# Shaping a nanobody against a DUF2188 domain

A binder at this site must satisfy exposed backbone groups along a strand, cover hydrophobic side chains and accommodate glutamates, all within a small area. The target is a DUF2188 domain-containing protein from Mesorhizobium, and the binder is a nanobody. Every structure and binding effect described here is computed rather than measured.

Target sequence: MAYTVIWYGKQGIVEETPFDAEKAARDHALATFPARKQDDGIVAVEVRKDDGTVVFSQAGGVLDGGG

Starting nanobody: EVQLVESGGGLVQPGGSLRLSCAASGRTSNINIMAWYRQAPGKGRELVAGILGARFLTYADSVKGRFTISRDNAKNTLYLQMNSLRPEDTAVYYCAAQVLRLGVIRRTPPGEMDYWGQGTLVTVSS

Structure prediction before any mutation:
């Protein structure tokens, strides 16, 4: 069963990356999100199964356009 | 394929309100993002508001506090409630959608949406 990490910027999907296992996808998302919020303008991340089900999600503490 | 049809545009005085609707039809189950963009004469198209993924909302700074995006999943309809309208809000407003492509590596340039509606004109003038 495949999983996809989906990275959202303010203007939509920025990047999608597939993983073979849920734990690998979630660990990647958690490890990478802090830097991507700071450097790449990423505002949220989801991990989805191949049927579209969301199995992990996290928003930056601020889903705003800079206050 | 997905079809997007906007409605609700018109002429309104400054300080007034309008509600835009965008009806989505076709293969809507893969839609992951729905958003409103606008384009004023002689300017580029800009994001106004969007619903990203399952639950994340975003707004342009210029409309935050005045505009509210929402959707009715049962009707596959996206809404934009526009309050306290200003002349600078005058533009053609476009509904746009982006579909999810699970299982592949994908990078998407900012503002590159998969489907666009025809647009609905909003004019804010005395």
């Amino acid at each position: 069963m495949a999983y996809t990490v989906i990275w959202y910027g303010k203007q939509g999907i920025v990047e999608e990356t597939p993983f073979d296992a849920e734990k690998a996808a979630r660990d990647h998302a958690l490890a990478t999100f802090p830097a991507r919020k700071q450097d790449d303008g990423i505002v949220a991340v989801e991990v989805r199964k191949d049927d579209g089900t969301v199995v992990f999600s996290q928003a930056g503490g601020v889903l705003d356009g800079g206050g | 394929e997905v079809q997007l049809v906007e409605s609700g545009g018109g002429l309104v005085q400054p300080g007034g309100s309008l509600r835009l609707s965008c009806a989505a039809s076709g293969r809507t189950s893969n839609i992951n993002i729905m958003a409103w963009y606008r384009q004023a004469p002689g300017k580029g198209r800009e994001l106004v508001a969007g619903i990203l993924g399952a639950r994340f909302l975003t707004y342009a700074d210029s409309v935050k506090g005045r505009f509210t995006i929402s959707r009715d999943n049962a009707k596959n309809t996206l809404y934009l409630q526009m309050n306290s309208l200003r002349p600078e809000d005058t533009a053609v407003y476009y509904c746009a959608a982006q579909v999810l492509r699970l299982g592949v590596i994908r990078r998407t340039p900012p503002g590159e949406m998969d489907y666009w509606g025809q647009g609905t004109l909003v004019t804010v003038s005395s």

Numbering is sequential along each chain and follows no antibody scheme. All substitutions are in the nanobody, and each step is compared with the baseline, the best design so far.

## CDR3 along the acidic strand, with its neighbours

Step 1 combines L102I and R107D in CDR3, and ranks lower. L102 originally rests against target T4 and D50, while R107 forms a salt bridge with target E15. The variant has no reliable pose, but aspartate plausibly turns that attraction into repulsion.

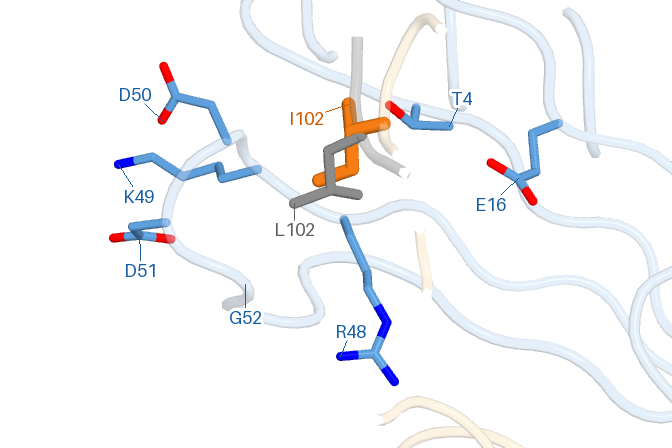
L102I near target T4 and D50, with the old side chain gray, the new one orange and target residues blue. Each close-up shows one of several predicted models, with close polar atoms joined by dashes; the text counts only contacts that most of the models share.

Step 2, T58R in CDR2 with G103Q in CDR3, gives a poorer predicted binder. T58 grazes target K10, so arginine could bring like charges together, and glutamine might disturb the G103 backbone hydrogen bond to target T4. The new complex is too uncertain to check either idea.

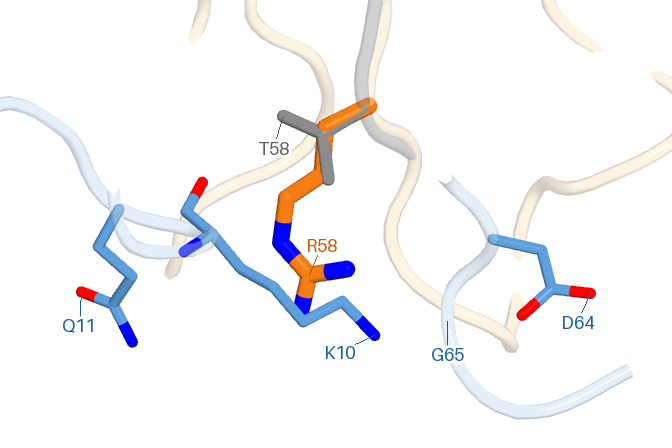
T58R overlaid on the baseline pose, near target K10 and Q11.

Step 3 introduces I105F and T108V in CDR3, and ranks far higher. Position 105 trades contact with target P18 for packing against target E15 and T17. V108 keeps the backbone pairing with target V14 and adds contact with target I13. A broad ring and a methyl in place of a hydroxyl probably cover the strand better, though their shares are unknown. Both enter the baseline.

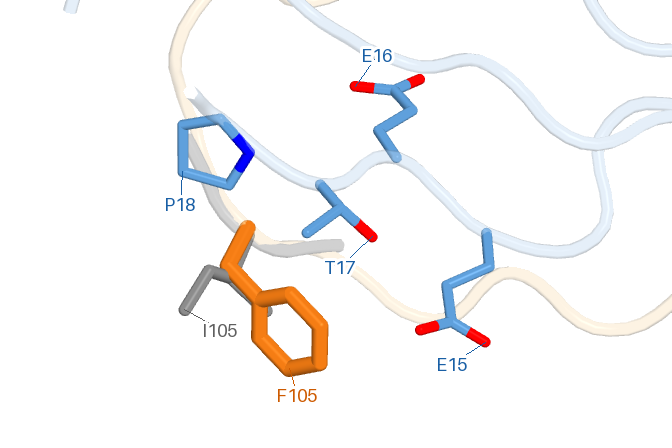
I105F beside target E15, T17 and P18.

Step 4 pairs F105Y with P109Y, and the predicted effect is strongly negative. One adds a hydroxyl to the ring lying on target E15 and T17. The other removes a proline that has no lasting target contact but may brace CDR3. No dependable pose distinguishes these possible causes.

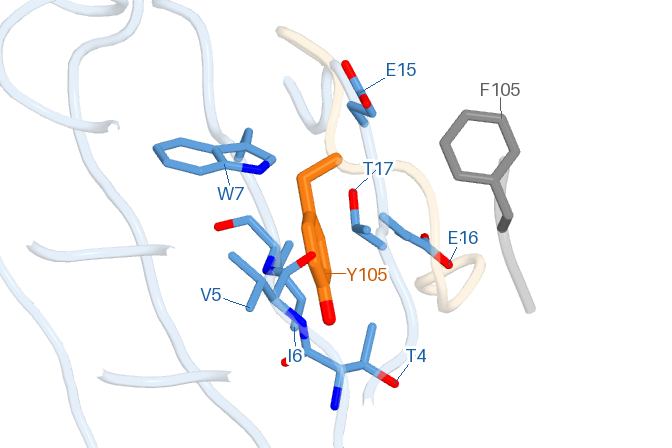
F105Y overlaid on the baseline pose, near target E15 and T17.

Step 5, N32D in CDR1 with L57T in CDR2, ranks about level. D32 keeps the hydrogen bond to target Y8 and turns the one to target R48 into a salt bridge, a gain perhaps cancelled by the nearby negative charge of target E46. Position 57 stays peripheral, and neither substitution is kept.

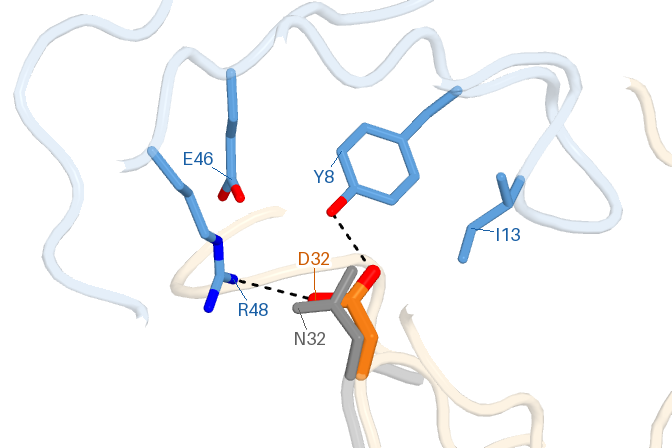
N32D among target Y8, E46 and R48.

## The CDR3 loop and its base

Step 6 makes V104E and F105P, and is predicted to bind far more weakly. Its placement is unresolved, but glutamate at 104 could repel target E16, which valine only brushes. Proline also removes the aromatic ring from target E15 and T17 and constrains the backbone.

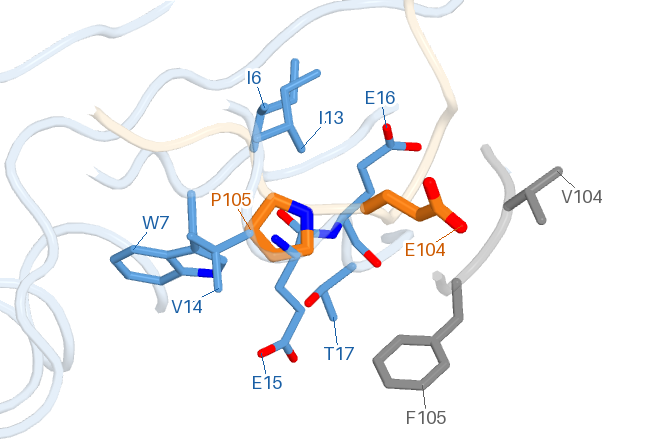
V104E and F105P overlaid on the baseline pose, near target E15, E16 and T17.

With R106Q and G111Q, step 7 ranks far lower. In the baseline, R106 holds target E16 through backbone pairing and a salt bridge, while G111 pairs with the backbone of target Q11. Lost charge or lost flexibility could be responsible, though no trustworthy pose emerges.

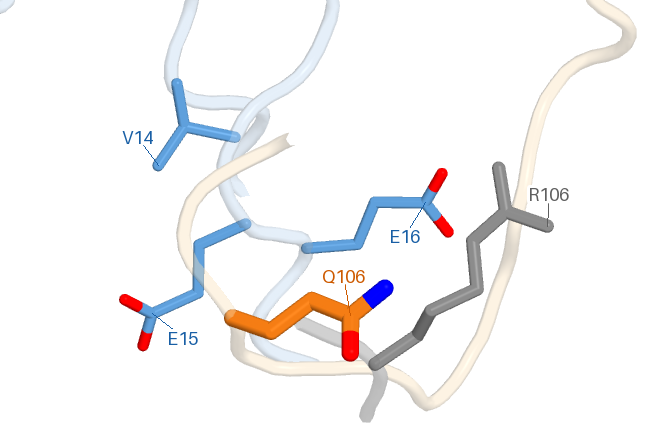
R106Q overlaid on the baseline pose, near target E16.

Step 8, V108A alone, has a negative predicted effect. The backbone hydrogen bond to target V14 survives, but alanine loses the packing against target I13. This suggests that valine's hydrophobic bulk contributes in its own right.

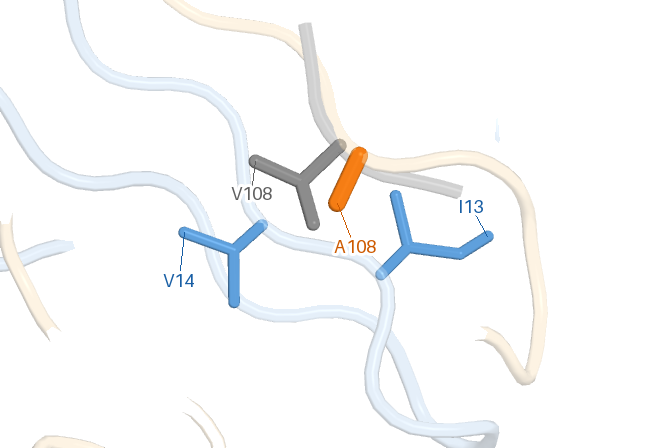
V108A beside target I13 and V14.

Q98E, in step 9, yields a much poorer predicted binder. At the base of CDR3, Q98 lies against target I13 and hydrogen-bonds to its backbone. The variant cannot be placed reliably, but glutamate has a similar shape, so the likely cost is losing an amide donor or burying a charge.

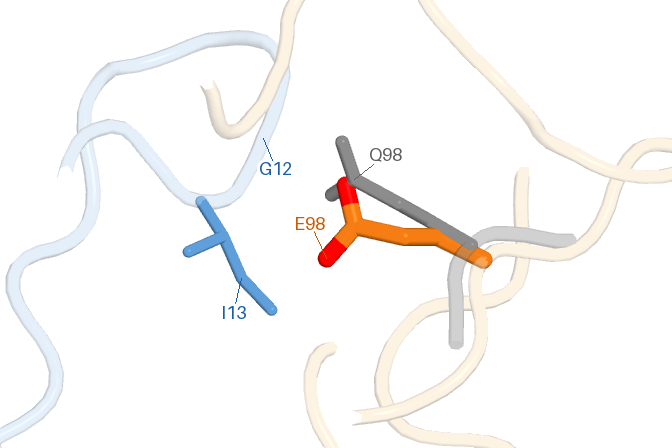
Q98E overlaid on the baseline pose, near target G12 and I13.

Step 10 joins F105Y to R106N and ranks far lower. Asparagine cannot reproduce arginine's salt bridge to target E16. Tyrosine at 105 again accompanies an uncertain pose, although it is never tested alone.

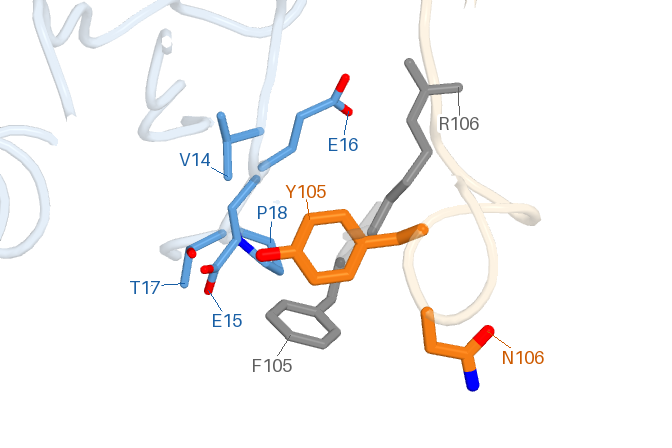
F105Y and R106N overlaid on the baseline pose, near target E15, E16 and T17.

Step 11, R107Y, is predicted to bind much more weakly. In this baseline R107 lies against target E15 without a steady salt bridge. The new contacts are unknown, but this result and step 1 both fit a preference for a flexible, positive side chain here.

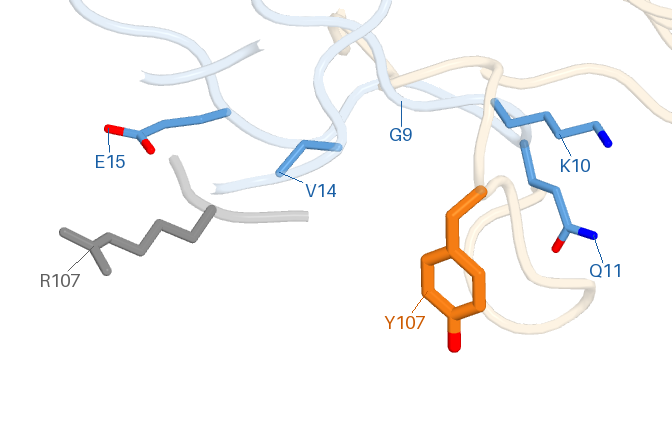
R107Y overlaid on the baseline pose, near target V14 and E15.

For G103E with G111E in step 12, the predicted effect is strongly negative. These glycines make backbone hydrogen bonds to target T4 and Q11, respectively. Glutamates might strain the loop or repel the acidic strand, but without a credible pose the cause remains open.

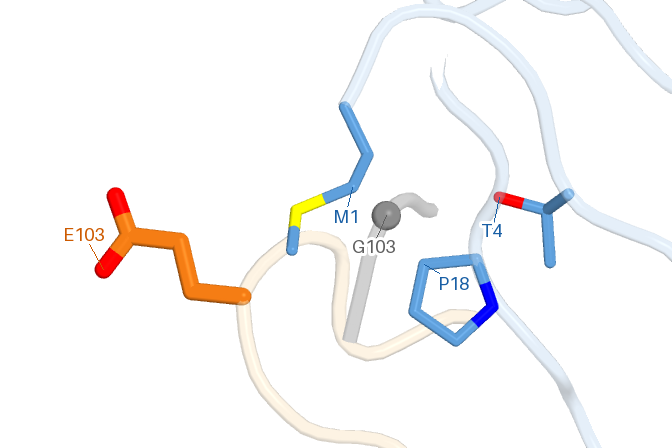
G103E overlaid on the baseline pose, near target T4 and P18.

## CDR1 and the flanks of the strand pairing

Step 13 makes I33T in CDR1 and ranks higher. Isoleucine packs against target Y8, G12 and I13, whereas threonine only skims them. The gains appear in CDR2: R55 forms a salt bridge with target D64, F56 meets target V62, and L57 pairs with the backbone of target L63. The smaller residue may let the nanobody settle differently, and T33 is carried forward.

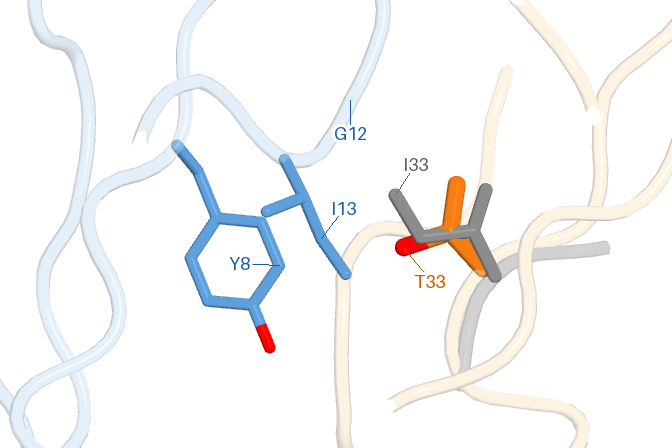
I33T beside target Y8, G12 and I13.

Step 14, N32S with G103D, is predicted to bind more tightly and becomes the baseline. S32 keeps the hydrogen bond to target Y8 but gives up packing against target Y8 and I13. D103 retains the backbone bond to target T4. Elsewhere, binder L100 gains contact with target I13 and E16, while binder F56 and Y59 release target V62 and L63. This exchange does not clearly explain the gain or assign it to either substitution.

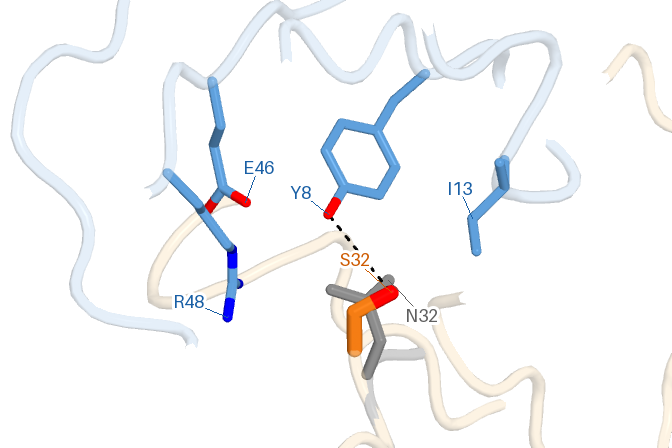
N32S near target Y8 and I13.

Step 15 applies the reversions T33I and D103G, and ranks far lower. The pose shifts, leaving neither position in steady contact. Binder L47, L52 and Q98 also lose their packing against target Q11, Y8 and G12, respectively. Both restored residues were tolerated alongside N32, so their effects may depend on position 32.

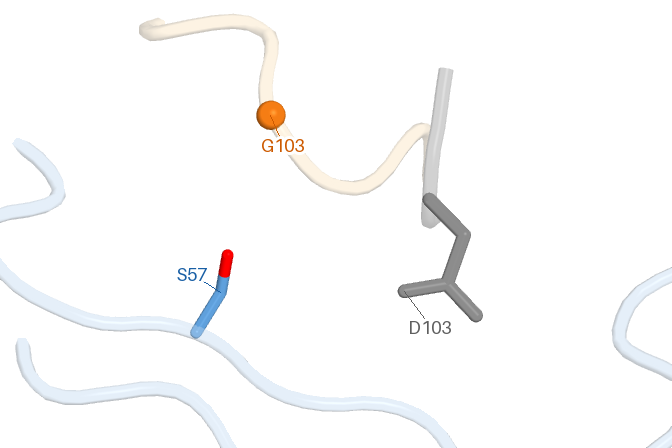
D103G near target S57, with the earlier binder overlaid on the new pose.

G111R gives a poorer predicted binder in step 16. Arginine keeps the backbone hydrogen bond to target Q11 and even adds packing there, so the contacts do not explain the decline. Glycine's conformational freedom may suit this part of CDR3.

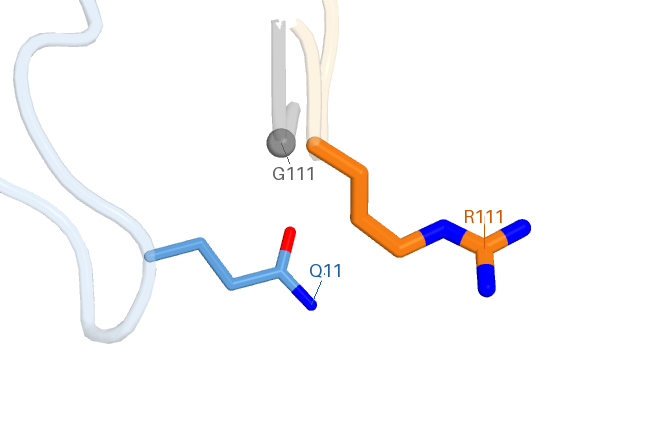
G111R beside target Q11.

Step 17 combines D103L and R106M, with a strongly negative predicted effect. Leucine puts a hydrophobic group near target T4, and methionine lacks the charge to bridge to target E16. The pose is uncertain, as with every replacement of R106, though each comes with a second substitution.

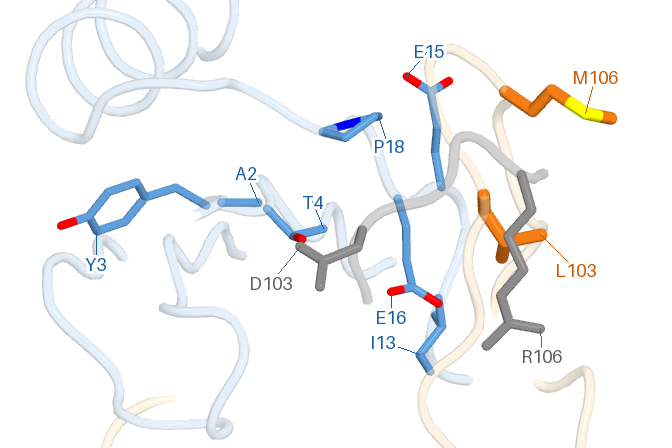
D103L and R106M overlaid on the baseline pose, near target T4 and E16.

## CDR2 and the CDR3 tip

Step 18, F56Y in CDR2, leaves the ranking essentially unchanged. The ring still covers target A44, S57, Q58 and A59. Tyrosine adds contact with target V62 and hydrogen bonds to target S57 and the Q58 backbone, which perhaps only repay the cost of shedding water. The baseline keeps F56.

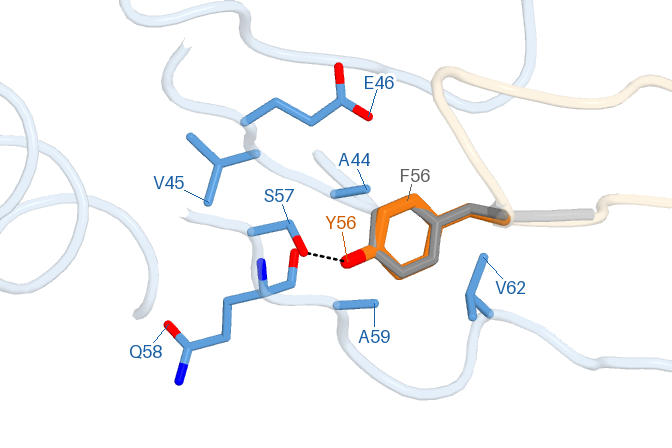
F56Y among target A44, S57, Q58 and V62.

Step 19 pairs L57T with D103G and ranks far lower. L57 sits loosely by target L63 and D64, and the D103 backbone bonds to target T4, but the variant's contacts cannot be assigned. Because L57T is part of a neutral pair in step 5 and D103G also features in step 15, suspicion falls on losing aspartate.

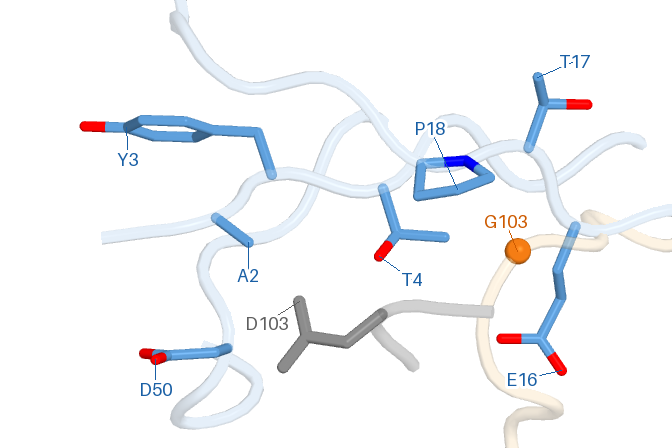
D103G overlaid on the baseline pose, near target T4 and P18.

## What this surface asks of a binder

The best design comes from step 14 and carries N32S, I33T, G103D, I105F and T108V. It ranks far higher than the start, with moderate confidence in its predicted interface.

Final nanobody: EVQLVESGGGLVQPGGSLRLSCAASGRTSNISTMAWYRQAPGKGRELVAGILGARFLTYADSVKGRFTISRDNAKNTLYLQMNSLRPEDTAVYYCAAQVLRLDVFRRVPPGEMDYWGQGTLVTVSS

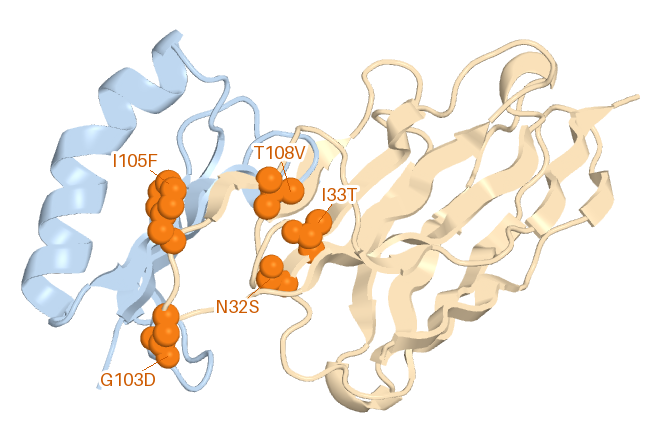
The final complex, with the target pale blue, the binder pale orange and side chains that differ from the start as orange spheres.

The predictions favor a CDR3 that pairs its backbone with target V14 and E16 and matches the side chains along that strand. This means a neutral amide at binder 98, valine's hydrophobic bulk at 108 against target I13, and arginines at 106 and 107 facing target E16 and E15. Phenylalanine at 105 and glycine at 111 complete the preferred pattern. Single substitutions support the choices at 98, 107, 108 and 111, while those at 105 and 106 rest on pairs.

Around this core, the predictions favor threonine at binder 33, serine at 32 together with aspartate at 103, and either phenylalanine or tyrosine at 56. They argue against removing the CDR3 arginines at 106 and 107, shrinking 108, charging 98 or enlarging 111. Extra salt bridges, hydrogen bonds or packing at the edges do not by themselves ensure tighter predicted binding.